Interviewer: The target is a UPF0033 domain-containing protein from Halothiobacillus: MSTLIVDARGLRCPMPLLKARKAISSLKDGAQLEVWATDPGAEADFKAYCEQAGHDLLRMEPGRDEEGATWLKIVLVCRR

The starting design is a 73-residue minibinder: DDELDEVIRYFDDLFDELGVDSEEARRLKREFERAMRRRFRAYKESKSSRAFVIFIIDLLDEFEKIIERIKSR

Predicted structure:
Amino acid sequence: MSTLIVDARGLRCPMPLLKARKAISSLKDGAQLEVWATDPGAEADFKAYCEQAGHDLLRMEPGRDEEGATWLKIVLVCRR
Amino acid sequence: DDELDEVIRYFDDLFDELGVDSEEARRLKREFERAMRRRFRAYKESKSSRAFVIFIIDLLDEFEKIIERIKSR
Repeated sequence: MSTLIVDARGLRCPMPLLKARKAISSLKDGAQLEVWATDPGAEADFKAYCEQAGHDLLRMEPGRDEEGATWLKIVLVCRR
Repeated sequence: DDELDEVIRYFDDLFDELGVDSEEARRLKREFERAMRRRFRAYKESKSSRAFVIFIIDLLDEFEKIIERIKSR
């Protein structure tokens, strides 16, 4: 099982969601997508997106780097 | 509007990656851009997270339909 990573750090609304949705178009049912975002609205946007599109939102957790949690890691499962 | 301009540029890049340069493809691209601007205006007037998500989903669904039409020709 492979996980596709979309790096959307530094991008503002609506670009993280737009990039994530486009990446999902190439995924099969059950594949994972991991999105990296710094936009403060990303948490709410991806929760609403998964609810609306029917994808499973597995988790949201702070990104791991040397300066602390300045970004968000969003993991979802594509459901078709 | 900076948000709209970024979305337009993103889709322009996607159309360029397809490498299709037919009159039909150019016409569909213009229609897509007009639809994008209408949907963006509706989103701005509503200002809700749900309207934003719907705007993004509808926009990409329309793009995928256009791509399918281009590839089927």

Where do they meet?

Designer: The binder's helices 1 and 3 cover a mostly helical site on the target: a nonpolar patch at Cys13, Pro14, Met15, Leu17 and Leu18, flanked by Arg21 and Lys22 and by Asp45, Ala48, Tyr49 and Gln52. Every structure and binding effect here is computed rather than measured. Each mutant is compared with the reference, the best design so far.

Interviewer: The binder's Tyr10, in helix 1, lies against the target's Met15 and Leu18. Which way does Tyr10Gln shift affinity?

Designer: Downward, by prediction, with no reliable pose. Polar glutamine probably covers those greasy side chains less well than a ring.

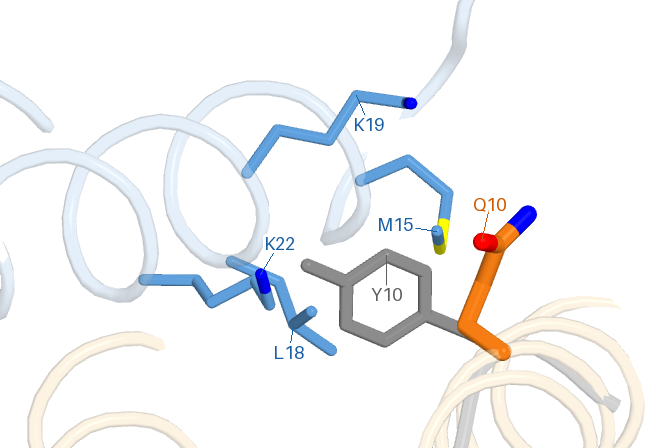
Tyr10Gln overlaid on the earlier pose near Met15, Leu18, Lys19 and Lys22, with the old side chain gray, the new orange and target residues blue. The close-ups each come from a single predicted structure, whose polar contacts are dashed; the discussion ignores those that don't recur across predictions.

Interviewer: The binder's Ile54, in helix 3, has no steady target contact. Is Ile54Arg likely to hurt?

Designer: No, the predicted interaction stays about the same, so the reference stands. Arginine hydrogen-bonds to the target's Gln52, but such a bond may gain little over bonding to water.

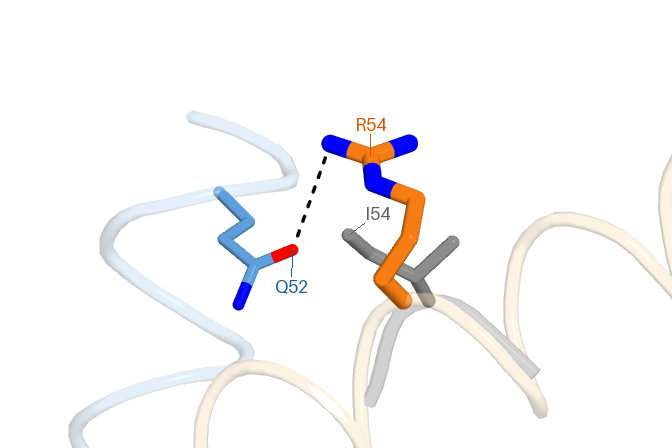
Ile54Arg beside the target's Gln52.

Interviewer: Back at the ring on the target's Met15 and Leu18, does Tyr10Val change the binder's hold?

Designer: Yes, it is predicted to lose hold, and its placement becomes uncertain. Valine is nonpolar but probably too short, and it suits helices poorly.

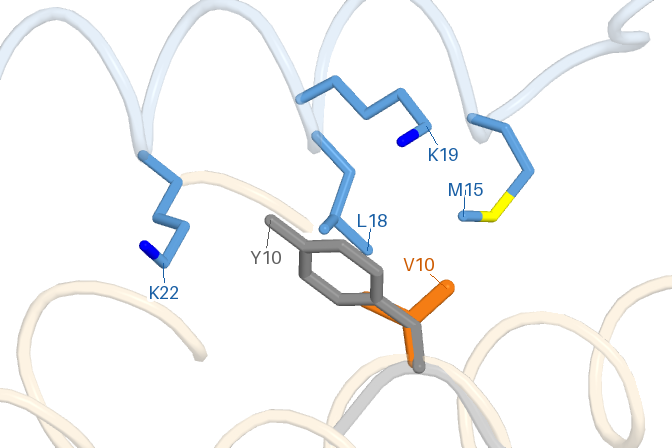
Tyr10Val overlaid on the earlier pose near the target's Met15, Leu18, Lys19 and Lys22.

Interviewer: The binder's Arg50, in helix 3, only grazes the target's Gln52. Does Arg50Ser make a weaker binder?

Designer: Yes, weaker in the prediction, without a dependable pose. So faint a contact doesn't explain the loss.

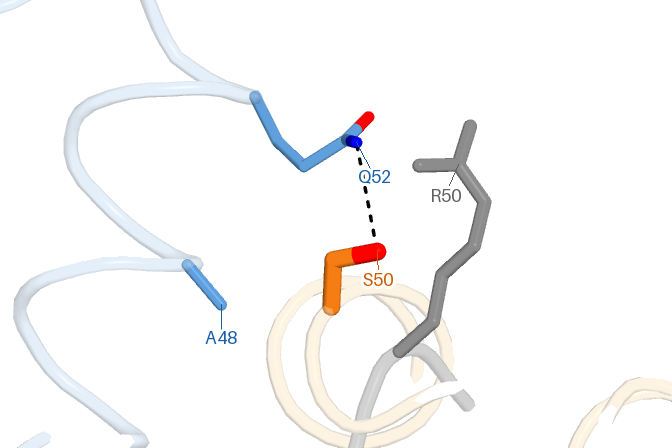
Arg50Ser near the target's Ala48 and Gln52.

Interviewer: The binder's Leu14, in helix 1, rests on the target's Lys22. Does Leu14Tyr improve or spoil binding?

Designer: Neither, as modelled, so leucine stays. Tyrosine rests on the same lysine, whose long stem seems to accept either. A new salt bridge from the binder's Glu3 to the target's Arg12 brings no net gain.

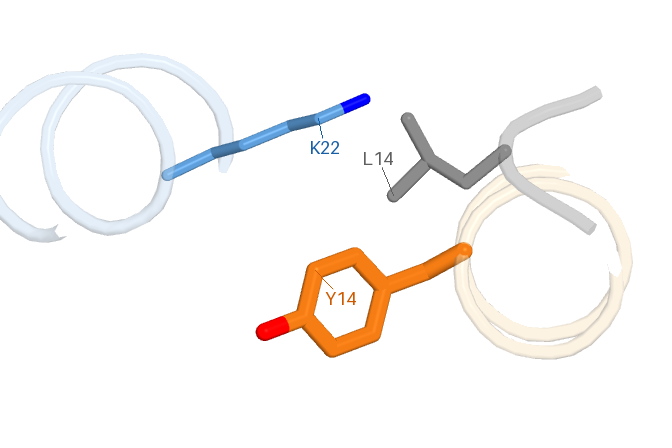
Leu14Tyr beside the target's Lys22.

Interviewer: That Glu3, in helix 1, just brushes the target's Cys13 and Pro14. Does Glu3Met strengthen the hold?

Designer: Yes, predicted binding strengthens, and this mutant becomes the reference. Methionine packs on Pro14, whose nonpolar ring probably suits it better than a charge. The gain comes despite lost packing elsewhere, including the binder's Val7 on the target's Leu18.

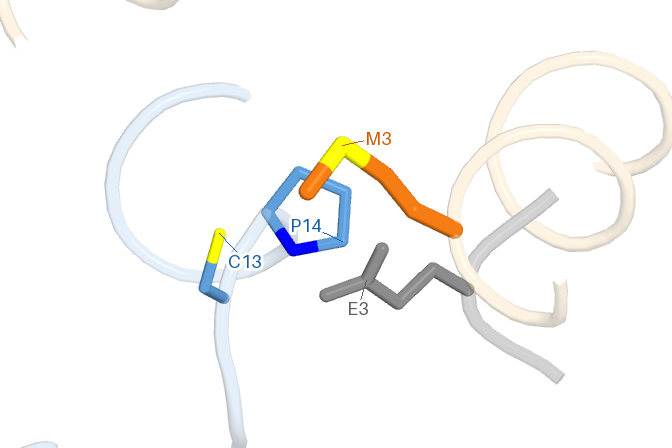
Glu3Met near the target's Cys13 and Pro14.

Interviewer: The binder's Ile56, in helix 3, sits against the target's Leu17 and Leu18. Which way does Ile56Tyr move affinity?

Designer: Sharply downward in the prediction, leaving no trustworthy pose. A large ring with a hydroxyl probably cannot fit this snug, nonpolar spot.

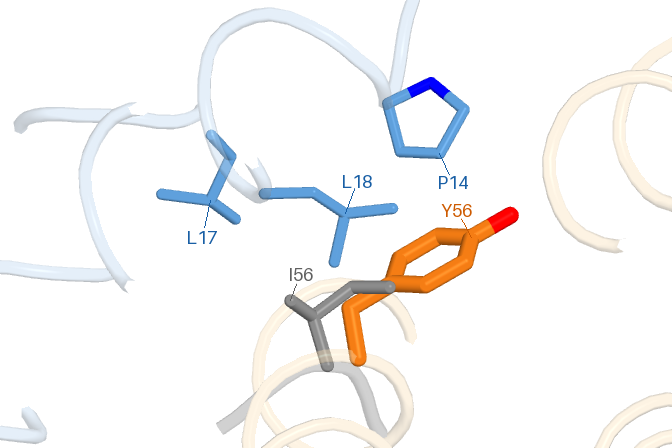
Ile56Tyr near the target's Pro14, Leu17 and Leu18.

Interviewer: The binder's Glu64, in helix 3, forms a salt bridge with the target's Arg21 and a hydrogen bond with its Ser25. Would Glu64Asp hurt?

Designer: Yes, it is expected to. The bridge survives but the hydrogen bond goes, probably because aspartate is a carbon shorter.

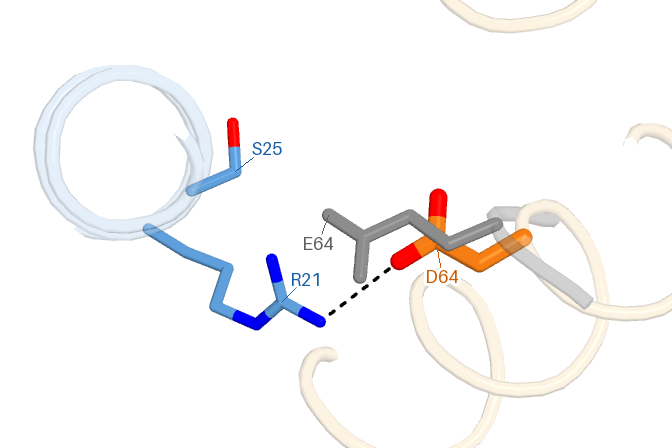
Glu64Asp near the target's Arg21 and Ser25.

Interviewer: The binder's Ile57, in helix 3, meets the target's Tyr49 and Gln52. Does it hold on differently with Ile57Leu?

Designer: Yes, far better by prediction, making this the reference. Leucine keeps those partners, while the binder's Met3, Glu6 and Ser49 gain packing on the target's Cys13, Pro14 and Ala44, respectively. Leucine branches farther from the backbone and favors helices, so it may seat the binder better. The binder's Asp61 and Glu64 lose their salt bridges to the target's Arg21, which suggests those are dispensable.

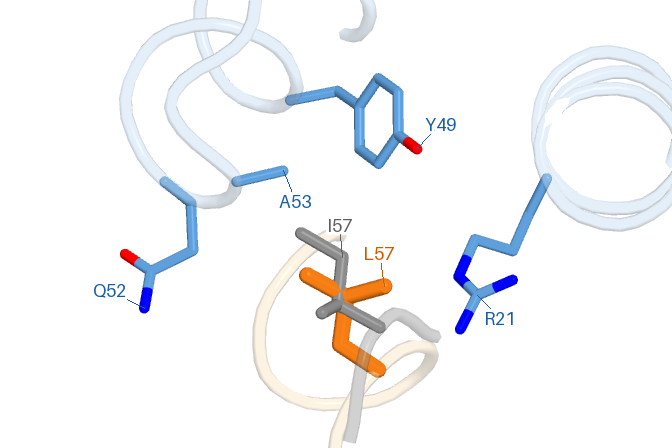
Ile57Leu among the target's Arg21, Tyr49, Gln52 and Ala53.

Interviewer: The binder's Phe52, in helix 3, spans the target's Cys13, Pro14, Leu17 and Asp45. Does Phe52Leu weaken binding?

Designer: Yes, predicted binding is weaker. Leucine keeps the nonpolar partners but no longer reaches Asp45, and probably fills the space less fully than the ring.

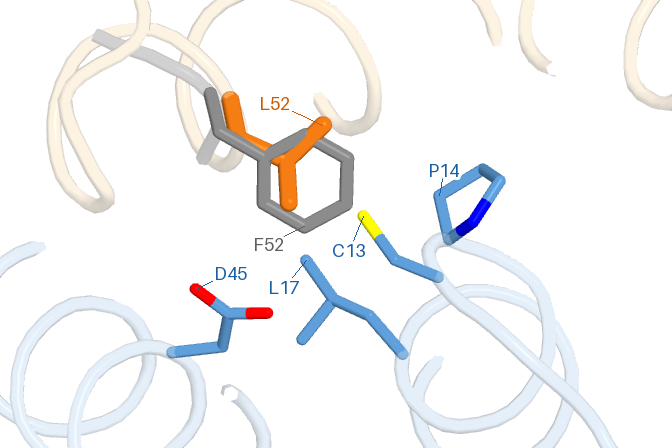
Phe52Leu among the target's Cys13, Pro14, Leu17 and Asp45.

Interviewer: In this reference, the binder's Tyr10 leans on the target's Leu18. Does Tyr10Trp improve or spoil things?

Designer: It spoils predicted binding badly. Tryptophan touches more of the target, adding Met15, Lys19 and Lys22, but the binder's Ser49 loses its packing on the target's Ala44 and its hydrogen bond to Asp45. The bulkier ring may tilt the binder out of place.

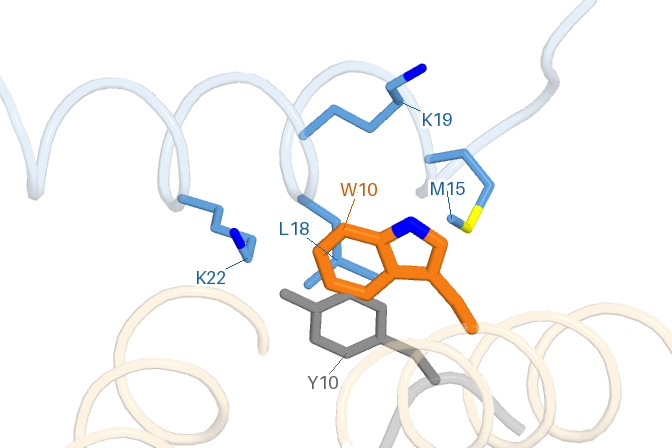
Tyr10Trp near the target's Met15, Leu18, Lys19 and Lys22.

Interviewer: With that tyrosine still on the target's Leu18, does Tyr10Val strengthen the current reference?

Designer: No, modelled binding gets far weaker, again with no credible pose. The swaps carried forward apparently cannot make up for the missing ring.

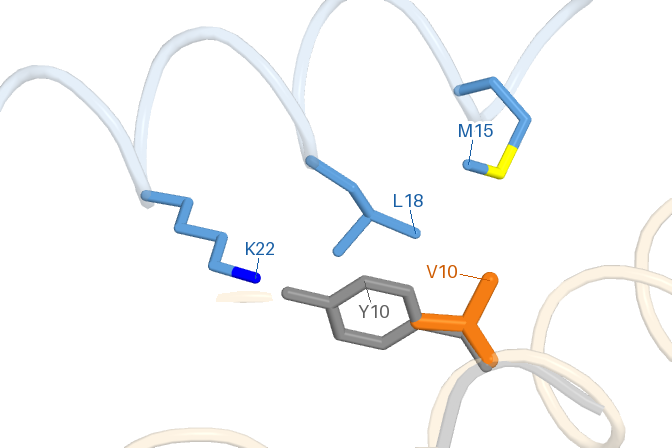
Tyr10Val overlaid on the earlier pose near the target's Met15, Leu18 and Lys22.

Interviewer: The binder's Met3 now contacts the target's Cys13 and Pro14. Where does Met3Phe take affinity?

Designer: Steeply down, the prediction says. Phenylalanine touches the same residues, so the contacts don't explain it. Perhaps a rigid ring cannot adjust as methionine does.

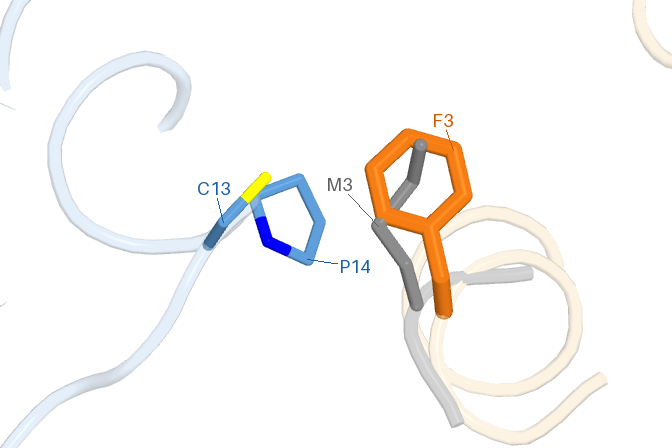
Met3Phe near the target's Cys13 and Pro14.

Interviewer: The binder's Ile54 now packs against the target's Gln52. Is Ile54His likely to hurt?

Designer: No, the computed interaction is about unchanged, and isoleucine stays. Histidine makes a hydrogen bond with Gln52 involving the backbone. With arginine also tolerated, this looks like a permissive edge position.

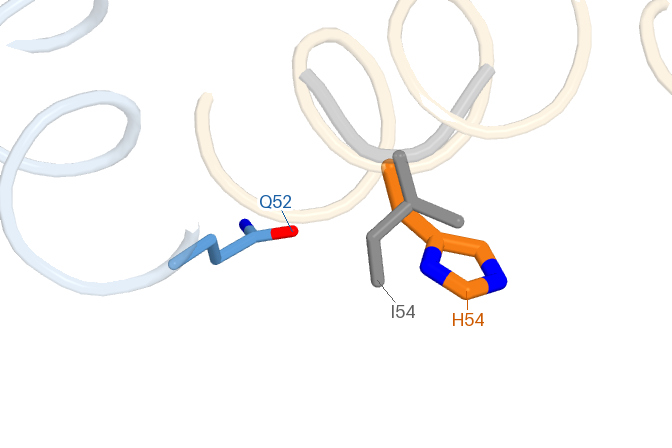
Ile54His beside the target's Gln52.

Interviewer: The binder's Ile56 currently rests on the target's Leu17. Does Ile56Leu alter the hold?

Designer: Yes, the predicted hold loosens, although leucine touches Leu18 as well. The contacts give no clear reason, but alongside the tyrosine result, it suggests that isoleucine's particular shape matters.

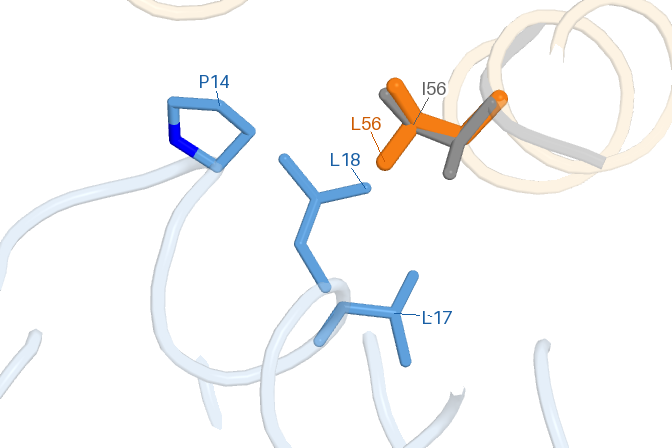
Ile56Leu near the target's Pro14, Leu17 and Leu18.

Interviewer: The binder's Leu60, in helix 3, lies along the target's Arg21. Does Leu60Phe make it weaker?

Designer: Stronger, in fact, by prediction, and this becomes the reference. Phenylalanine spreads over the target's Leu18, Arg21 and Lys22, and the binder's Glu64 regains its salt bridge to Arg21. The leucine and the stems of those basic residues probably offer a surface broad enough for a ring.

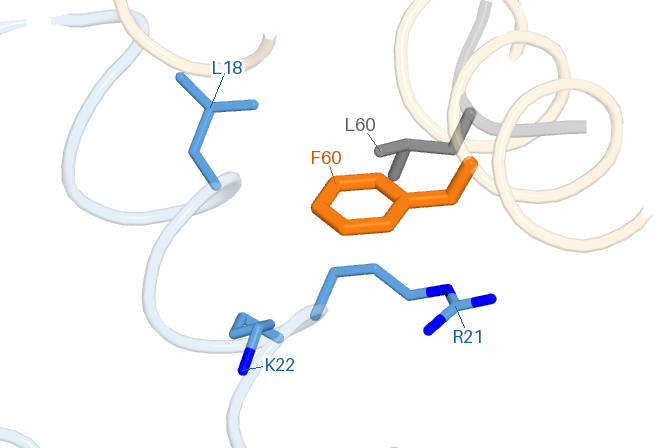
Leu60Phe near the target's Leu18, Arg21 and Lys22.

Interviewer: The binder's Asp5, in helix 1, makes no lasting target contact. Does Asp5Glu improve or spoil binding?

Designer: It seems to do neither in the prediction, so aspartate stays. Glutamate keeps the charge and likewise finds no steady partner.

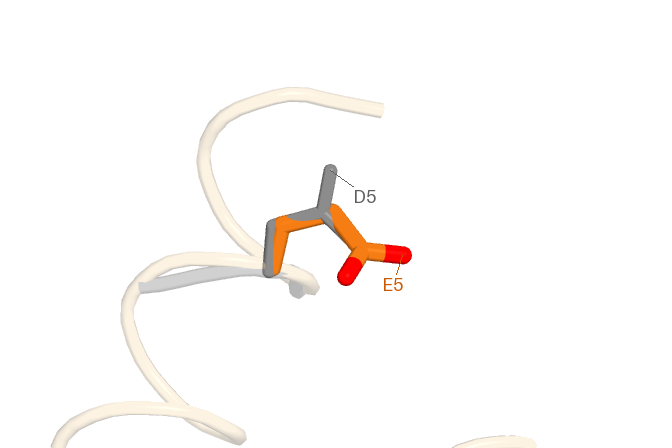
Asp5Glu, with no target residue close enough to be drawn.

Interviewer: The binder's Phe52 still covers the target's Cys13, Pro14, Leu17 and Asp45. Does Phe52Lys strengthen the hold?

Designer: No, predicted binding gets much weaker. Lysine forms a salt bridge with Asp45 but leaves Pro14. That pairing probably cannot repay losing the ring and placing a charge among nonpolar neighbors.

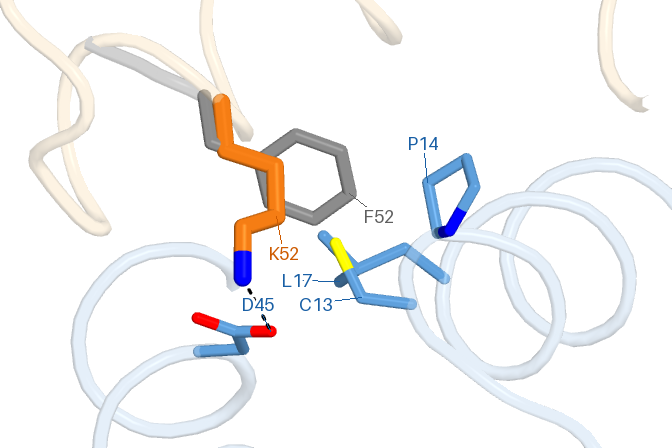
Phe52Lys among the target's Cys13, Pro14, Leu17 and Asp45.

Interviewer: Which design comes out best overall?

Designer: The Glu3Met/Ile57Leu/Leu60Phe mutant, which has a confidently modelled interface and is predicted to bind far better than the start: DDMLDEVIRYFDDLFDELGVDSEEARRLKREFERAMRRRFRAYKESKSSRAFVIFILDLFDEFEKIIERIKSR

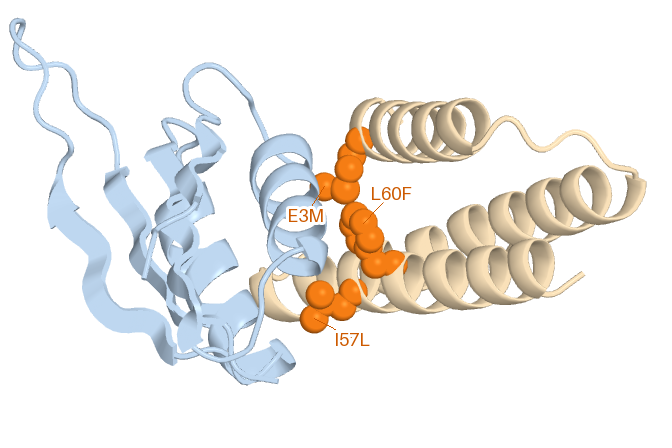
The final complex, with the target pale blue, the binder pale orange and the changed side chains as orange spheres.

Interviewer: What does this target want from a binder?

Designer: The predictions favor closely fitted nonpolar packing. On the binder's helix 3, that means Phe52 against the target's Cys13, Pro14, Leu17 and Asp45; Ile56 on Leu17 and Leu18; Leu57 by Tyr49 and Gln52; and Phe60 across Leu18, Arg21 and Lys22. On helix 1, they favor flexible Met3 on the target's Pro14 and Tyr10 on its Leu18. The binder's Glu64 is preferred to aspartate near the target's Arg21, and Arg50 to serine, while binder positions 5, 14 and 54 tolerate the swaps tried.

They disfavor rings at binder positions 3 and 56, leucine at 56, smaller or bulkier replacements for Tyr10, and leucine or lysine at 52. Extra contacts or a new salt bridge do not guarantee better predicted binding, and even exchanging isoleucine and leucine can help at one position and hurt at the next.